Substitutions in an antibody Fv modelled against a DUF3298 domain-containing protein

The target was a DUF3298 domain-containing protein from Bacteroidales.

Target sequence: MNVPEQVKNEARPLIEQYGDSFDYLGNREGQEAYLFRFPDDATVGFPFLYLFKDGEAMEVTGPGVFDFIDLYTPGIEDADEVGVE

Starting Fv, numbered sequentially along each chain: VH: DVQLQESGPSLVKPSQTLSLTCSVTGDSITNRYWSWIRKFPGNRLEYMGFVKNDDFSDYNPSLKSRISITRDTSKNQYYLDLNSVTTEDTATYYCANGSGSYWGQGTLVTVSA VL: DIVLTQSPATLSVTPGNSVSLSCRASQSISDFLHWYQQKSHESPRLLIKYTSILESGIPSRFSGSGSGTDFTLSINSVETEDFGMYFCQQTLGSNFTFGGGTKLEIK

Folding the sequences together gives this model.
């Protein structure tokens, strides 16, 4: 999977600690969403979501992200999946 | 469909613990995260916190020293415990799922000597 | 905490006319802004999520717009069942906060 460099830059601390692994959730109105994939043995709190639009990336985390992820799951079929590894 | 209902005392004395139960039907509480919200006299809403499966919870910083939100998956219920209440805690208390799509009907709790 | 400021505090409208309600955030909240309606003796009812996404079962006369710090709830052709309180809520921060509300009343 080709994760935008801007997303990797925002996720740098997690990548350095846990590895470079993401799930692509889809595209909504030109905004791509990437969910950071923690190792199975990591103790994890909130999800870490990376939104990418117009060449800019933003990290979103906290309890609100649980419901934001659901927008991509039920409202986005699998048509926008781009080969998540 | 999903339904939530608050239960507990309507009157609590100052310095006591306010304890409420939210009973959930139509879904398993392990499938979502679950919140408590309260509405003060004067129409001010305050988010209190949530609980998710695996005992993951987080709280409004202003309440953090005296709040606990827990669950019992075998009863499909989750709970609010608010310690050391004062008259300022008088409010209508709501349980809701995390997204805010489903709310209980609310229960008025009065803190009075 | 992120402060949400709603205006006006009260809005009087004749049924059939359209209105807009404002919510402004003290810092950018991206599109993590939601709108609730609450009528007397009822629980809050989610209308709009993430700025502009209409909740299932909500009439299409409701719509939302904005981004960052400046958000609007619009009601096209207000009906008598629309009066009540309207609250915005943000969920970007670790502490969710609500606006102070706008009372929509029938003129």
């Amino acid at each position: 999977m080709n994760v935008p460099e801007q997303v990797k830059n925002e996720a740098r601390p997690l990548i350095e600690q846990y590895g470079d692994s993401f799930d692509y959730l889809g595209n909504r109105e030109g905004q791509e969403a990437y969910l950071f994939r923690f190792p199975d043995d990591a103790t994890v709190g909130f999800p870490f979501l990376y939104l990418f639009k117009d060449g800019e990336a933003m990290e979103v985390t906290g309890p609100g992200v649980f419901d934001f992820i659901d927008l991509y799951t039920p409202g986005i079929e699998d048509a926008d999946e781009v080969g998540v590894e | 469909d999903v339904q939530l209902q608050e239960s507990g005392p309507s009157l609590v004395k100052p310095s006591q613990t306010l304890s409420l139960t939210c009973s959930v039907t139509g879904d398993s509480i392990t499938n979502r995260y679950w919140s408590w919200i309260r509405k003060f006299p004067g129409n001010r809403l305050e988010y209190m916190g949530f609980v998710k499966n695996d005992d993951f919870s987080d709280y409004n910083p202003s309440l953090k020293s005296r709040i606990s939100i827990t669950r019992d998956t075998s009863k499909n219920q989750y709970y609010l415990d608010l310690n050391s209440v004062t008259t300022e805690d008088t409010a209508t208390y709501y349980c809701a799922n995390g997204s805010g799509s489903y709310w209980g009907q609310g229960t008025l709790v009065t803190v009075s000597a | 905490d992120i402060v949400l400021t709603q205006s006006p505090a009260t809005l009087s409208v004749t049924p059939g006319n359209s209105v807009s309600l404002s919510c402004r955030a003290s810092q950018s909240i991206s599109d993590f802004l939601h709108w609730y309606q609450q009528k007397s003796h009822e629980s809050p009812r989610l209308l709009i999520k993430y700025t502009s996404i209409l909740e299932s079962g909500i009439p299409s006369r409701f719509s939302g717009s904005g981004s960052g710090t400046d958000f609007t709830l619009s009601i096209n052709s207000v009906e008598t069942e629309d009066f009540g309180m309207y609250f915005c809520q943000q969920t970007l921060g670790s502490n969710f906060t609500f606006g102070g509300g706008t009372k929509l009343e029938i003129k």

All structures and outcomes below were computed rather than measured, and stand as plausible but untested predictions.

(1) The first mutant combined VH F56A + VL Y50D, with the starting Fv as the reference. VH Phe56, in CDR-H2, had rested against target Gly45, Phe46 and Phe66. VL Tyr50, in CDR-L2, had packed against target Phe68 and Leu71 and formed hydrogen bonds to the backbone of target Gly64 and Phe68. Predicted affinity fell sharply, and the reference was retained. The model could not place the mutant reliably, so no new contacts could be assigned. Two aromatic rings had been removed from largely hydrophobic surfaces, and a carboxylate had been introduced near target Asp67. Either substitution could have accounted for the loss.

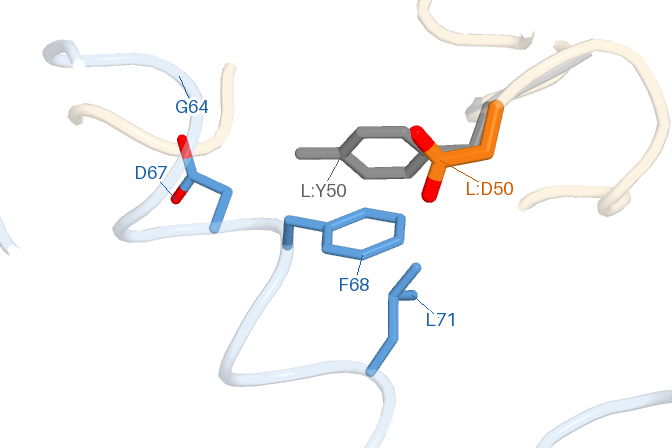
VL Y50D, overlaid on the reference pose, is shown with target Gly64, Asp67, Phe68 and Leu71, with the old side chain in gray, the new one in orange and target residues in blue. Only one of the repeated predictions is pictured each time, with dashes for its possible hydrogen bonds; the text follows the consensus of the predictions, so the two can differ.

(2) VL Y50I was a single substitution of the same tyrosine, which lay along the target helix bearing Gly64, Phe68 and Leu71. This mutant scored far below the reference and was set aside. Its position on the target was uncertain. Isoleucine is hydrophobic, but it is shorter than tyrosine and branches close to the backbone, so it probably could not reproduce the broad, flat surface that the ring had presented to target Phe68 and Leu71.

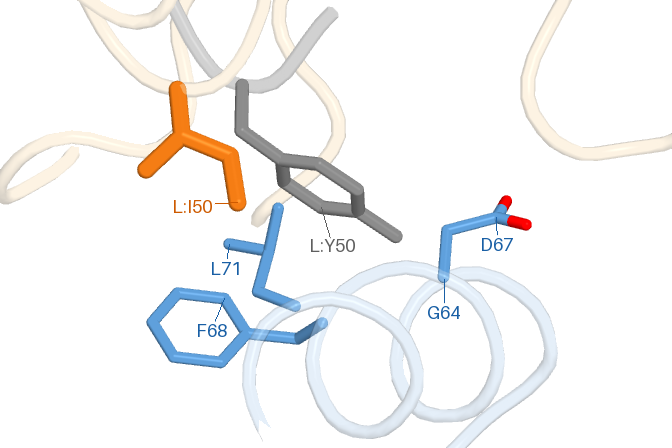
VL Y50I is shown beside target Gly64, Asp67, Phe68 and Leu71.

(3) VL Y50R exchanged the ring that contacted target Phe68 and Leu71 for a long, positively charged side chain. The substitution was predicted to weaken binding greatly and was not kept. Again, no dependable binding pose emerged. Arginine can donate hydrogen bonds and might in principle have paired with target Asp67, but a flexible, charged group was probably a poor replacement for a rigid ring against these nonpolar residues.

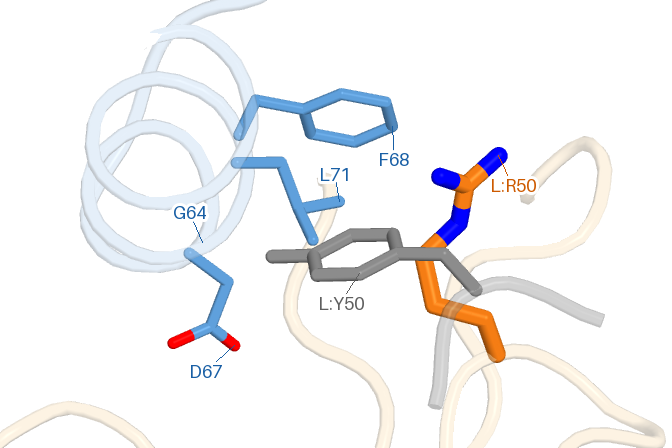
Target Gly64, Asp67, Phe68 and Leu71 are drawn around VL Y50R.

(4) VL Y50W + S94D enlarged the ring that met target Phe68 and Leu71 and also altered CDR-L3, where VL Ser94 had only grazed target Pro63. Computed binding was essentially unchanged, and the reference stayed in place. VL Trp50 packed against target Asp67 and Phe68, without the backbone hydrogen bonds or the Leu71 contact of the tyrosine. VL Asp94 lightly brushed target Thr61, and VL Ser30 gained a hydrogen bond to target Gln31. The contrast with isoleucine and arginine suggested that an aromatic ring at VL position 50 mattered more than its hydrogen bonds, although opposing effects of the two substitutions could not be excluded.

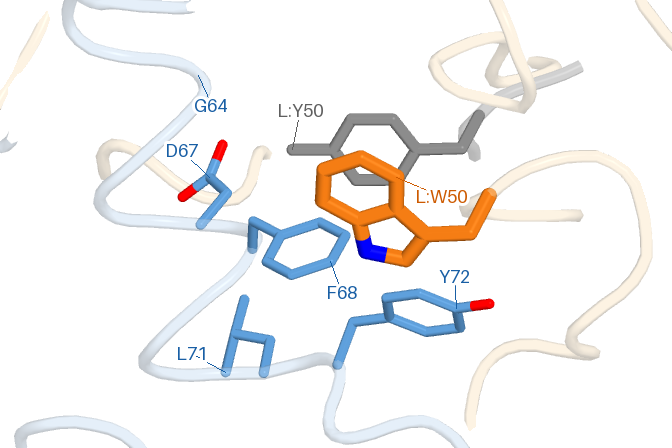
VL Y50W is shown with target Gly64, Asp67, Phe68, Leu71 and Tyr72.

(5) VH D58Y + VL F96A added a ring in CDR-H2 and removed one from CDR-L3. VH Asp58 had lain against target Phe46, while VL Phe96 had covered target Pro63 and Gly64 at the start of the helix. In silico, the mutant underperformed the reference by a wide margin and was dropped. The model gave no trustworthy arrangement of the complex. Alanine may have left a cavity over target Pro63, or tyrosine may have crowded target Phe46, but the two effects were not separated.

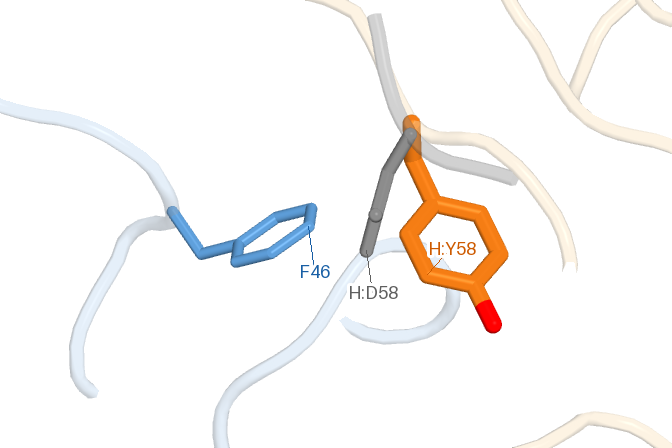
VH D58Y is superimposed on the reference pose next to target Phe46.

(6) VL K49G removed the side chain of a framework lysine that immediately preceded CDR-L2 and made only marginal contact with target Leu71. Computed binding went down, so the lysine was kept. VL Gly49 had no persistent contact with the target. The loss of so slight a contact did not readily explain the result. Glycine may have made the base of the loop more flexible or withdrawn support from the neighboring ring at VL position 50.

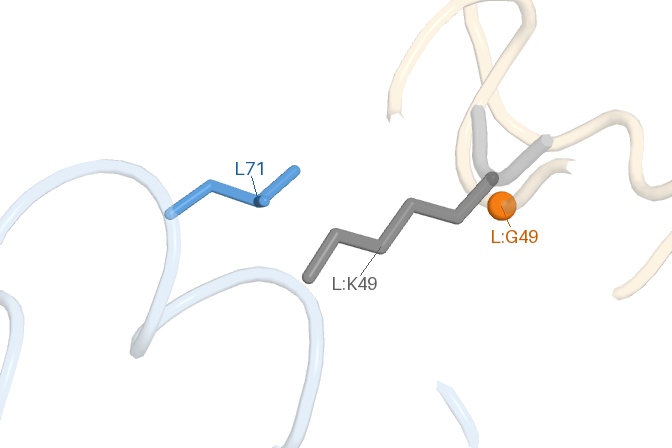
VL K49G is shown near target Leu71.

(7) VH F50L replaced a CDR-H2 phenylalanine that had packed against both target Phe46 and Pro63. The mutant scored below the reference and was not carried forward. Its binding geometry could not be established with confidence. Leucine preserved the nonpolar character of the position but offered less surface and no aromatic face, and it was probably less able to span the target's phenylalanine and proline rings.

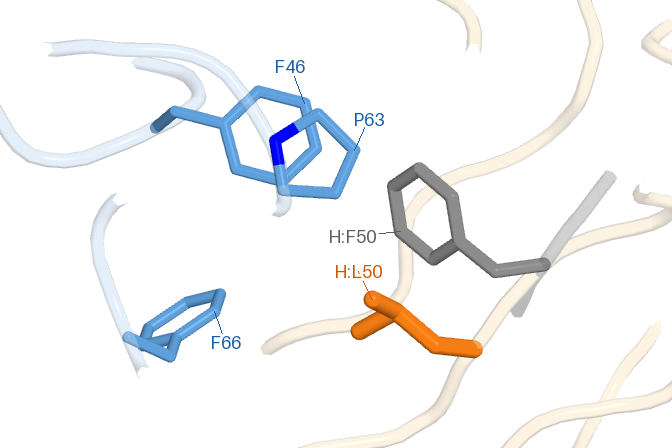
Target Phe46, Pro63 and Phe66 are drawn with VH F50L.

(8) VL F32I altered CDR-L1, where VL Phe32 had occupied a hydrophobic patch formed by target Leu51 and Val60, both in strands, and target Phe68 in the helix. Predicted affinity fell, and the reference was unchanged. No reliable pose was obtained. The likely difficulty was one of reach and shape, since a compact, branched side chain would be less able than a phenyl ring to touch the strands and the helix at once.

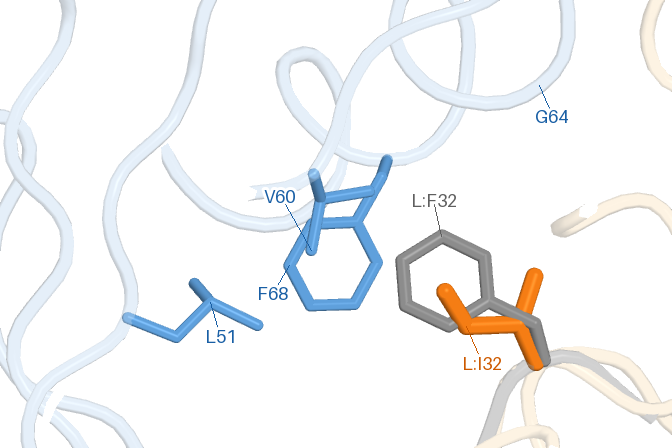
VL F32I is laid onto the reference pose with target Leu51, Val60, Gly64 and Phe68.

(9) VL F32I + S94D paired the same substitution, at the patch of target Leu51, Val60 and Phe68, with replacement of the serine at the edge of target Pro63. This mutant also underperformed in silico and was discarded. Its contacts remained undefined because the model did not settle on a convincing complex. The outcome resembled that of VL F32I alone, so loss of the ring was a sufficient explanation, and the aspartate showed no sign of compensating.

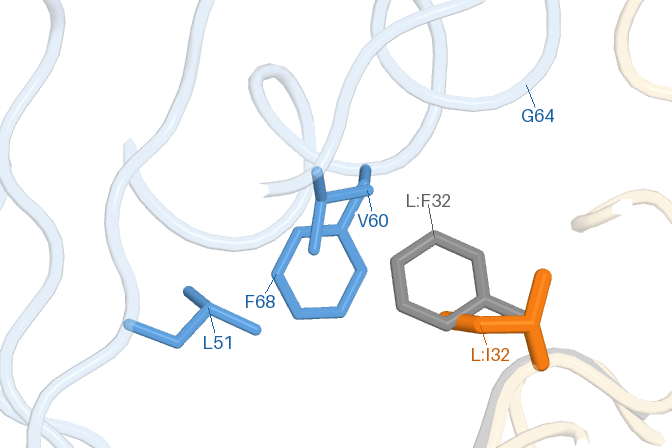
VL F32I is overlaid on the reference pose among target Leu51, Val60, Gly64 and Phe68.

(10) VL S94Y placed a large aromatic side chain at the CDR-L3 position where serine had scarcely reached target Pro63. The substitution was predicted to strengthen binding, and the mutant became the reference. VL Tyr94 packed against target Phe46, a loop residue already contacted by CDR-H2. The ring probably helped by crossing a gap that serine was too short to fill, allowing VL to share in burying this phenylalanine. The shorter, charged aspartate had not made that contact in mutant 4.

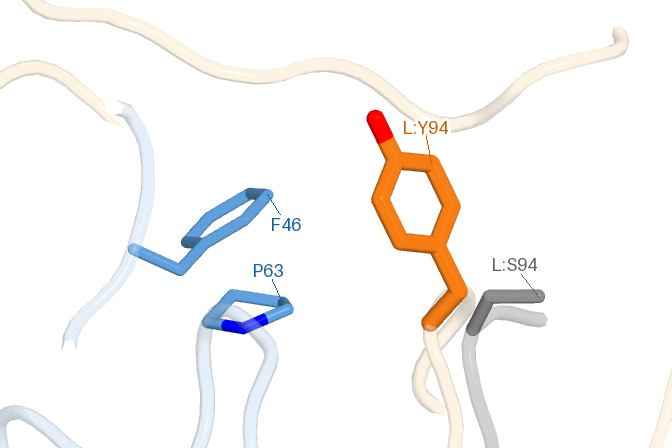
VL S94Y is shown with target Phe46 and Pro63.

(11) VL G93M + Y94A changed adjacent CDR-L3 residues in the new reference. VL Gly93 had made only a glancing contact with target Pro63, and VL Tyr94 had rested on target Phe46. Computed binding dropped steeply, and neither substitution was adopted. The mutant could not be positioned with any certainty. Alanine removed the recently added ring, while methionine may have introduced a clash or restricted a backbone conformation that glycine allowed. Their separate contributions were unknown.

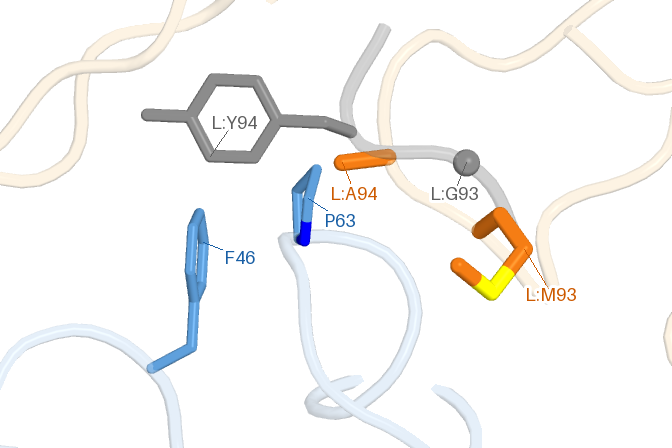
VL G93M + Y94A is shown alongside target Phe46 and Pro63.

(12) VL Y50F removed only the hydroxyl group of the CDR-L2 tyrosine. In the current reference, this residue had packed against target Phe68 and Leu71 and was hydrogen bonded to the backbone of target Phe68. Predicted affinity rose markedly, and this mutant, which retained VL S94Y, took over as the reference. VL Phe50 kept the packing on target Phe68 and Leu71 and extended it to Asp67, while VL Lys49 now packed against target Leu71. The hydrogen bond was therefore dispensable in the model. Without a hydroxyl to accommodate and strip of water, the ring could probably sit more closely against the helix.

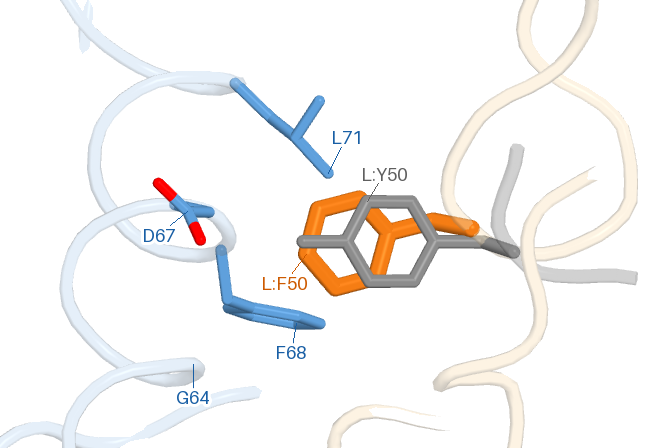
VL Y50F is drawn with target Gly64, Asp67, Phe68 and Leu71.

(13) VL S52F introduced a ring at a peripheral CDR-L2 position, where serine had been in faint contact with target Arg28 and Glu29. The mutant scored about level with the reference and did not replace it. VL Phe52 packed against target Glu29. Elsewhere, VL Ser30 formed a hydrogen bond to target Gln31, and VL Phe32 reached target Leu49. These additions brought no clear predicted benefit, perhaps because the new ring met a charged residue at the rim and buried little hydrophobic surface.

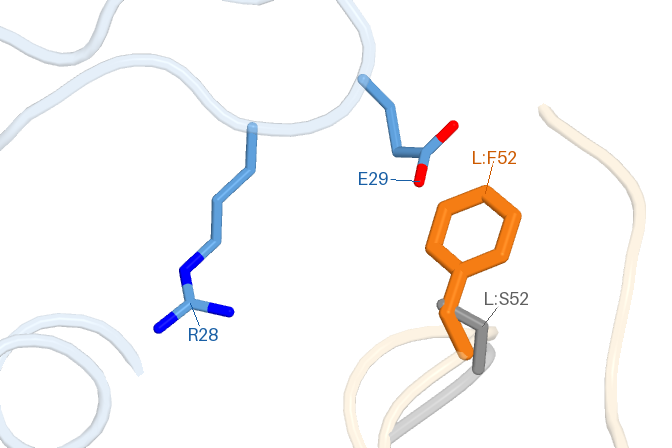
VL S52F is shown next to target Arg28 and Glu29.

(14) VH K52R conserved the positive charge of a CDR-H2 lysine that had lain along target Phe46 and Phe66 and donated a hydrogen bond to the backbone of target Gly45. Computed binding remained much the same, and the reference was retained. VH Arg52 packed against target Gly45, Phe46 and Phe66 but lacked the hydrogen bond. VL Phe32 gained contact with target Gly64, whereas VL Tyr94 lost a contact with target Pro63. Both basic side chains could lie against the two target rings, which suggested that packing mattered more here than the particular polar tip.

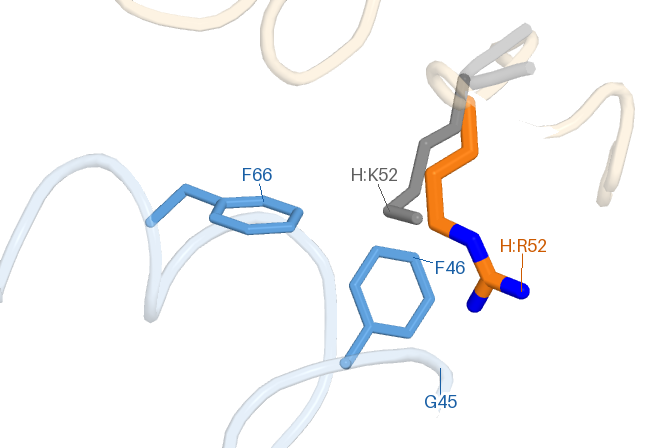
Target Gly45, Phe46 and Phe66 are drawn around VH K52R.

(15) VH Y33L replaced a CDR-H1 tyrosine that had packed against target Pro63, Phe66 and Asp67 and formed a hydrogen bond with Asp67. The substitution was predicted to weaken binding and was not kept. The Fv shifted on the target, and VH Leu33 touched only target Phe66. VH Arg32 lost its packing on target Phe66 and its salt bridge with target Asp70, and VH Lys52 lost its hydrogen bond to target Gly45. New contacts from VH Phe56 to target Gly45 and Phe66, and from VL Phe96 to target Gly64, evidently did not compensate. The tyrosine probably helped hold VH in register on the helix, although the roles of its ring and hydroxyl were not distinguished.

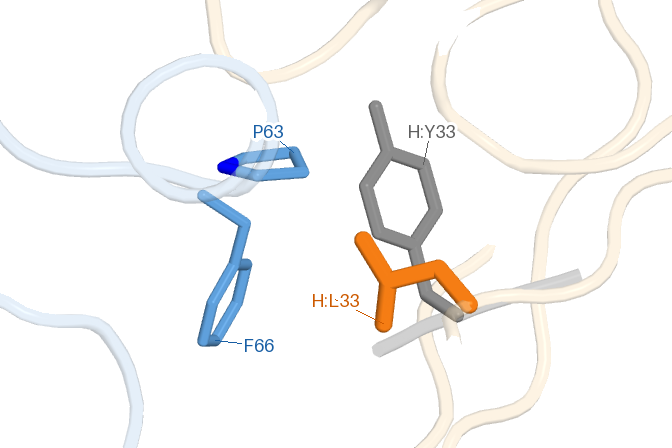
VH Y33L is shown with target Pro63 and Phe66, with the reference Fv laid onto the mutant's pose.

(16) VL F50V put a small, branched side chain in place of the ring that packed against target Asp67, Phe68 and Leu71. The mutant scored far below the reference, and phenylalanine was retained. VL Val50 still touched target Phe68 and Leu71 but no longer reached Asp67, and VH Tyr33 also lost its packing against that aspartate. Together with the isoleucine mutant, this suggested that hydrophobicity alone was insufficient and that the position called for the extent and flatness of an aromatic ring.

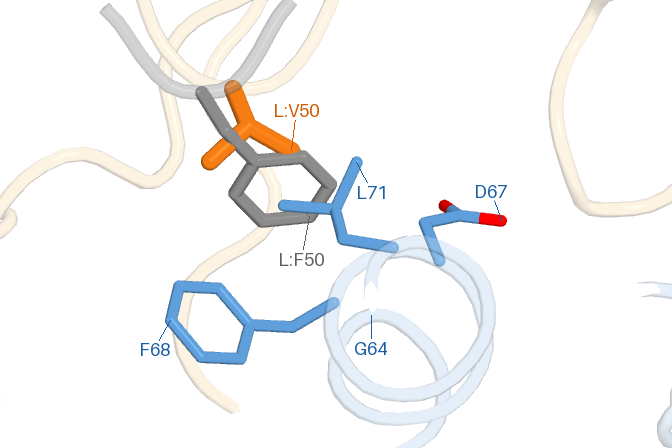
VL F50V is shown beside target Gly64, Asp67, Phe68 and Leu71.

(17) VH K52F + VL S30P altered CDR-H2 and CDR-L1 together. VH Lys52 had contacted target Phe46, Phe66 and the Gly45 backbone, while VL Ser30 had only skimmed target Gln31, Leu51 and Met58. The mutant outperformed the reference in silico, and both substitutions were adopted. VH Phe52 packed against target Phe46 and Phe66 without the hydrogen bond, and VL Pro30 packed against target Leu51 and Met58. VL Phe32 gained contact with target Leu49, and VH Tyr33 lost contact with target Phe66. Each substitution put a nonpolar side chain against a nonpolar surface, and proline may also have stiffened its loop, but neither could be credited individually.

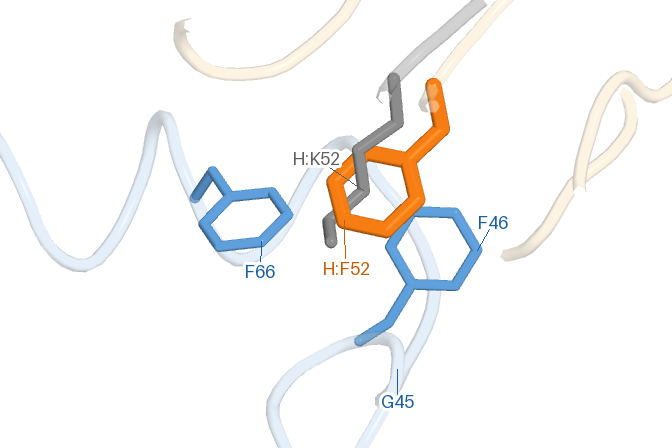
VH K52F is shown with target Gly45, Phe46 and Phe66.

Mutant 17 was the best design overall. It carried VH K52F together with VL S30P + Y50F + S94Y, scored far above the starting Fv and had a confidently predicted interface.

Final Fv: VH: DVQLQESGPSLVKPSQTLSLTCSVTGDSITNRYWSWIRKFPGNRLEYMGFVFNDDFSDYNPSLKSRISITRDTSKNQYYLDLNSVTTEDTATYYCANGSGSYWGQGTLVTVSA VL: DIVLTQSPATLSVTPGNSVSLSCRASQSIPDFLHWYQQKSHESPRLLIKFTSILESGIPSRFSGSGSGTDFTLSINSVETEDFGMYFCQQTLGYNFTFGGGTKLEIK

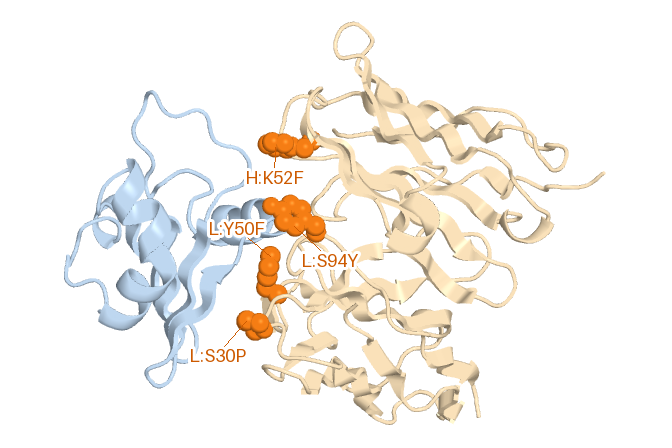
The whole final complex is shown with the target in pale blue, the Fv in pale orange and the side chains that differ from the start as orange spheres.

Overall, the predictions favored aromatic coverage of the target helix from Pro63 to Leu71 and of the hydrophobic surfaces on either side. Against target Asp67, Phe68 and Leu71, phenylalanine was the preferred residue at VL position 50, flanked by VL Lys49 and Ile53. Target Leu49, Leu51, Met58 and Val60 were met by the nonpolar VL Pro30, Phe32 and Leu92, with evidence for a ring at VL position 32. Target Phe46, Pro63 and Phe66 were enclosed by VH Phe50, Phe52 and Phe56 and VL Tyr94 and Phe96, of which VH Phe50 and VL Tyr94 were supported by single substitutions. The polar contacts that remained were to acidic side chains on the helix, from VH Tyr33 to target Asp67 and from VH Arg32 to target Asp70.

The predictions disfavored replacing the rings at VH positions 33 and 50 or VL positions 32 and 50 with aliphatic side chains, placing arginine at VL position 50, and reducing VL Lys49 to glycine. An extra ring at the charged rim near target Glu29 offered no computed advantage. Close packing of rings on the target's hydrophobic residues appeared to count for more than hydrogen bonds to its backbone.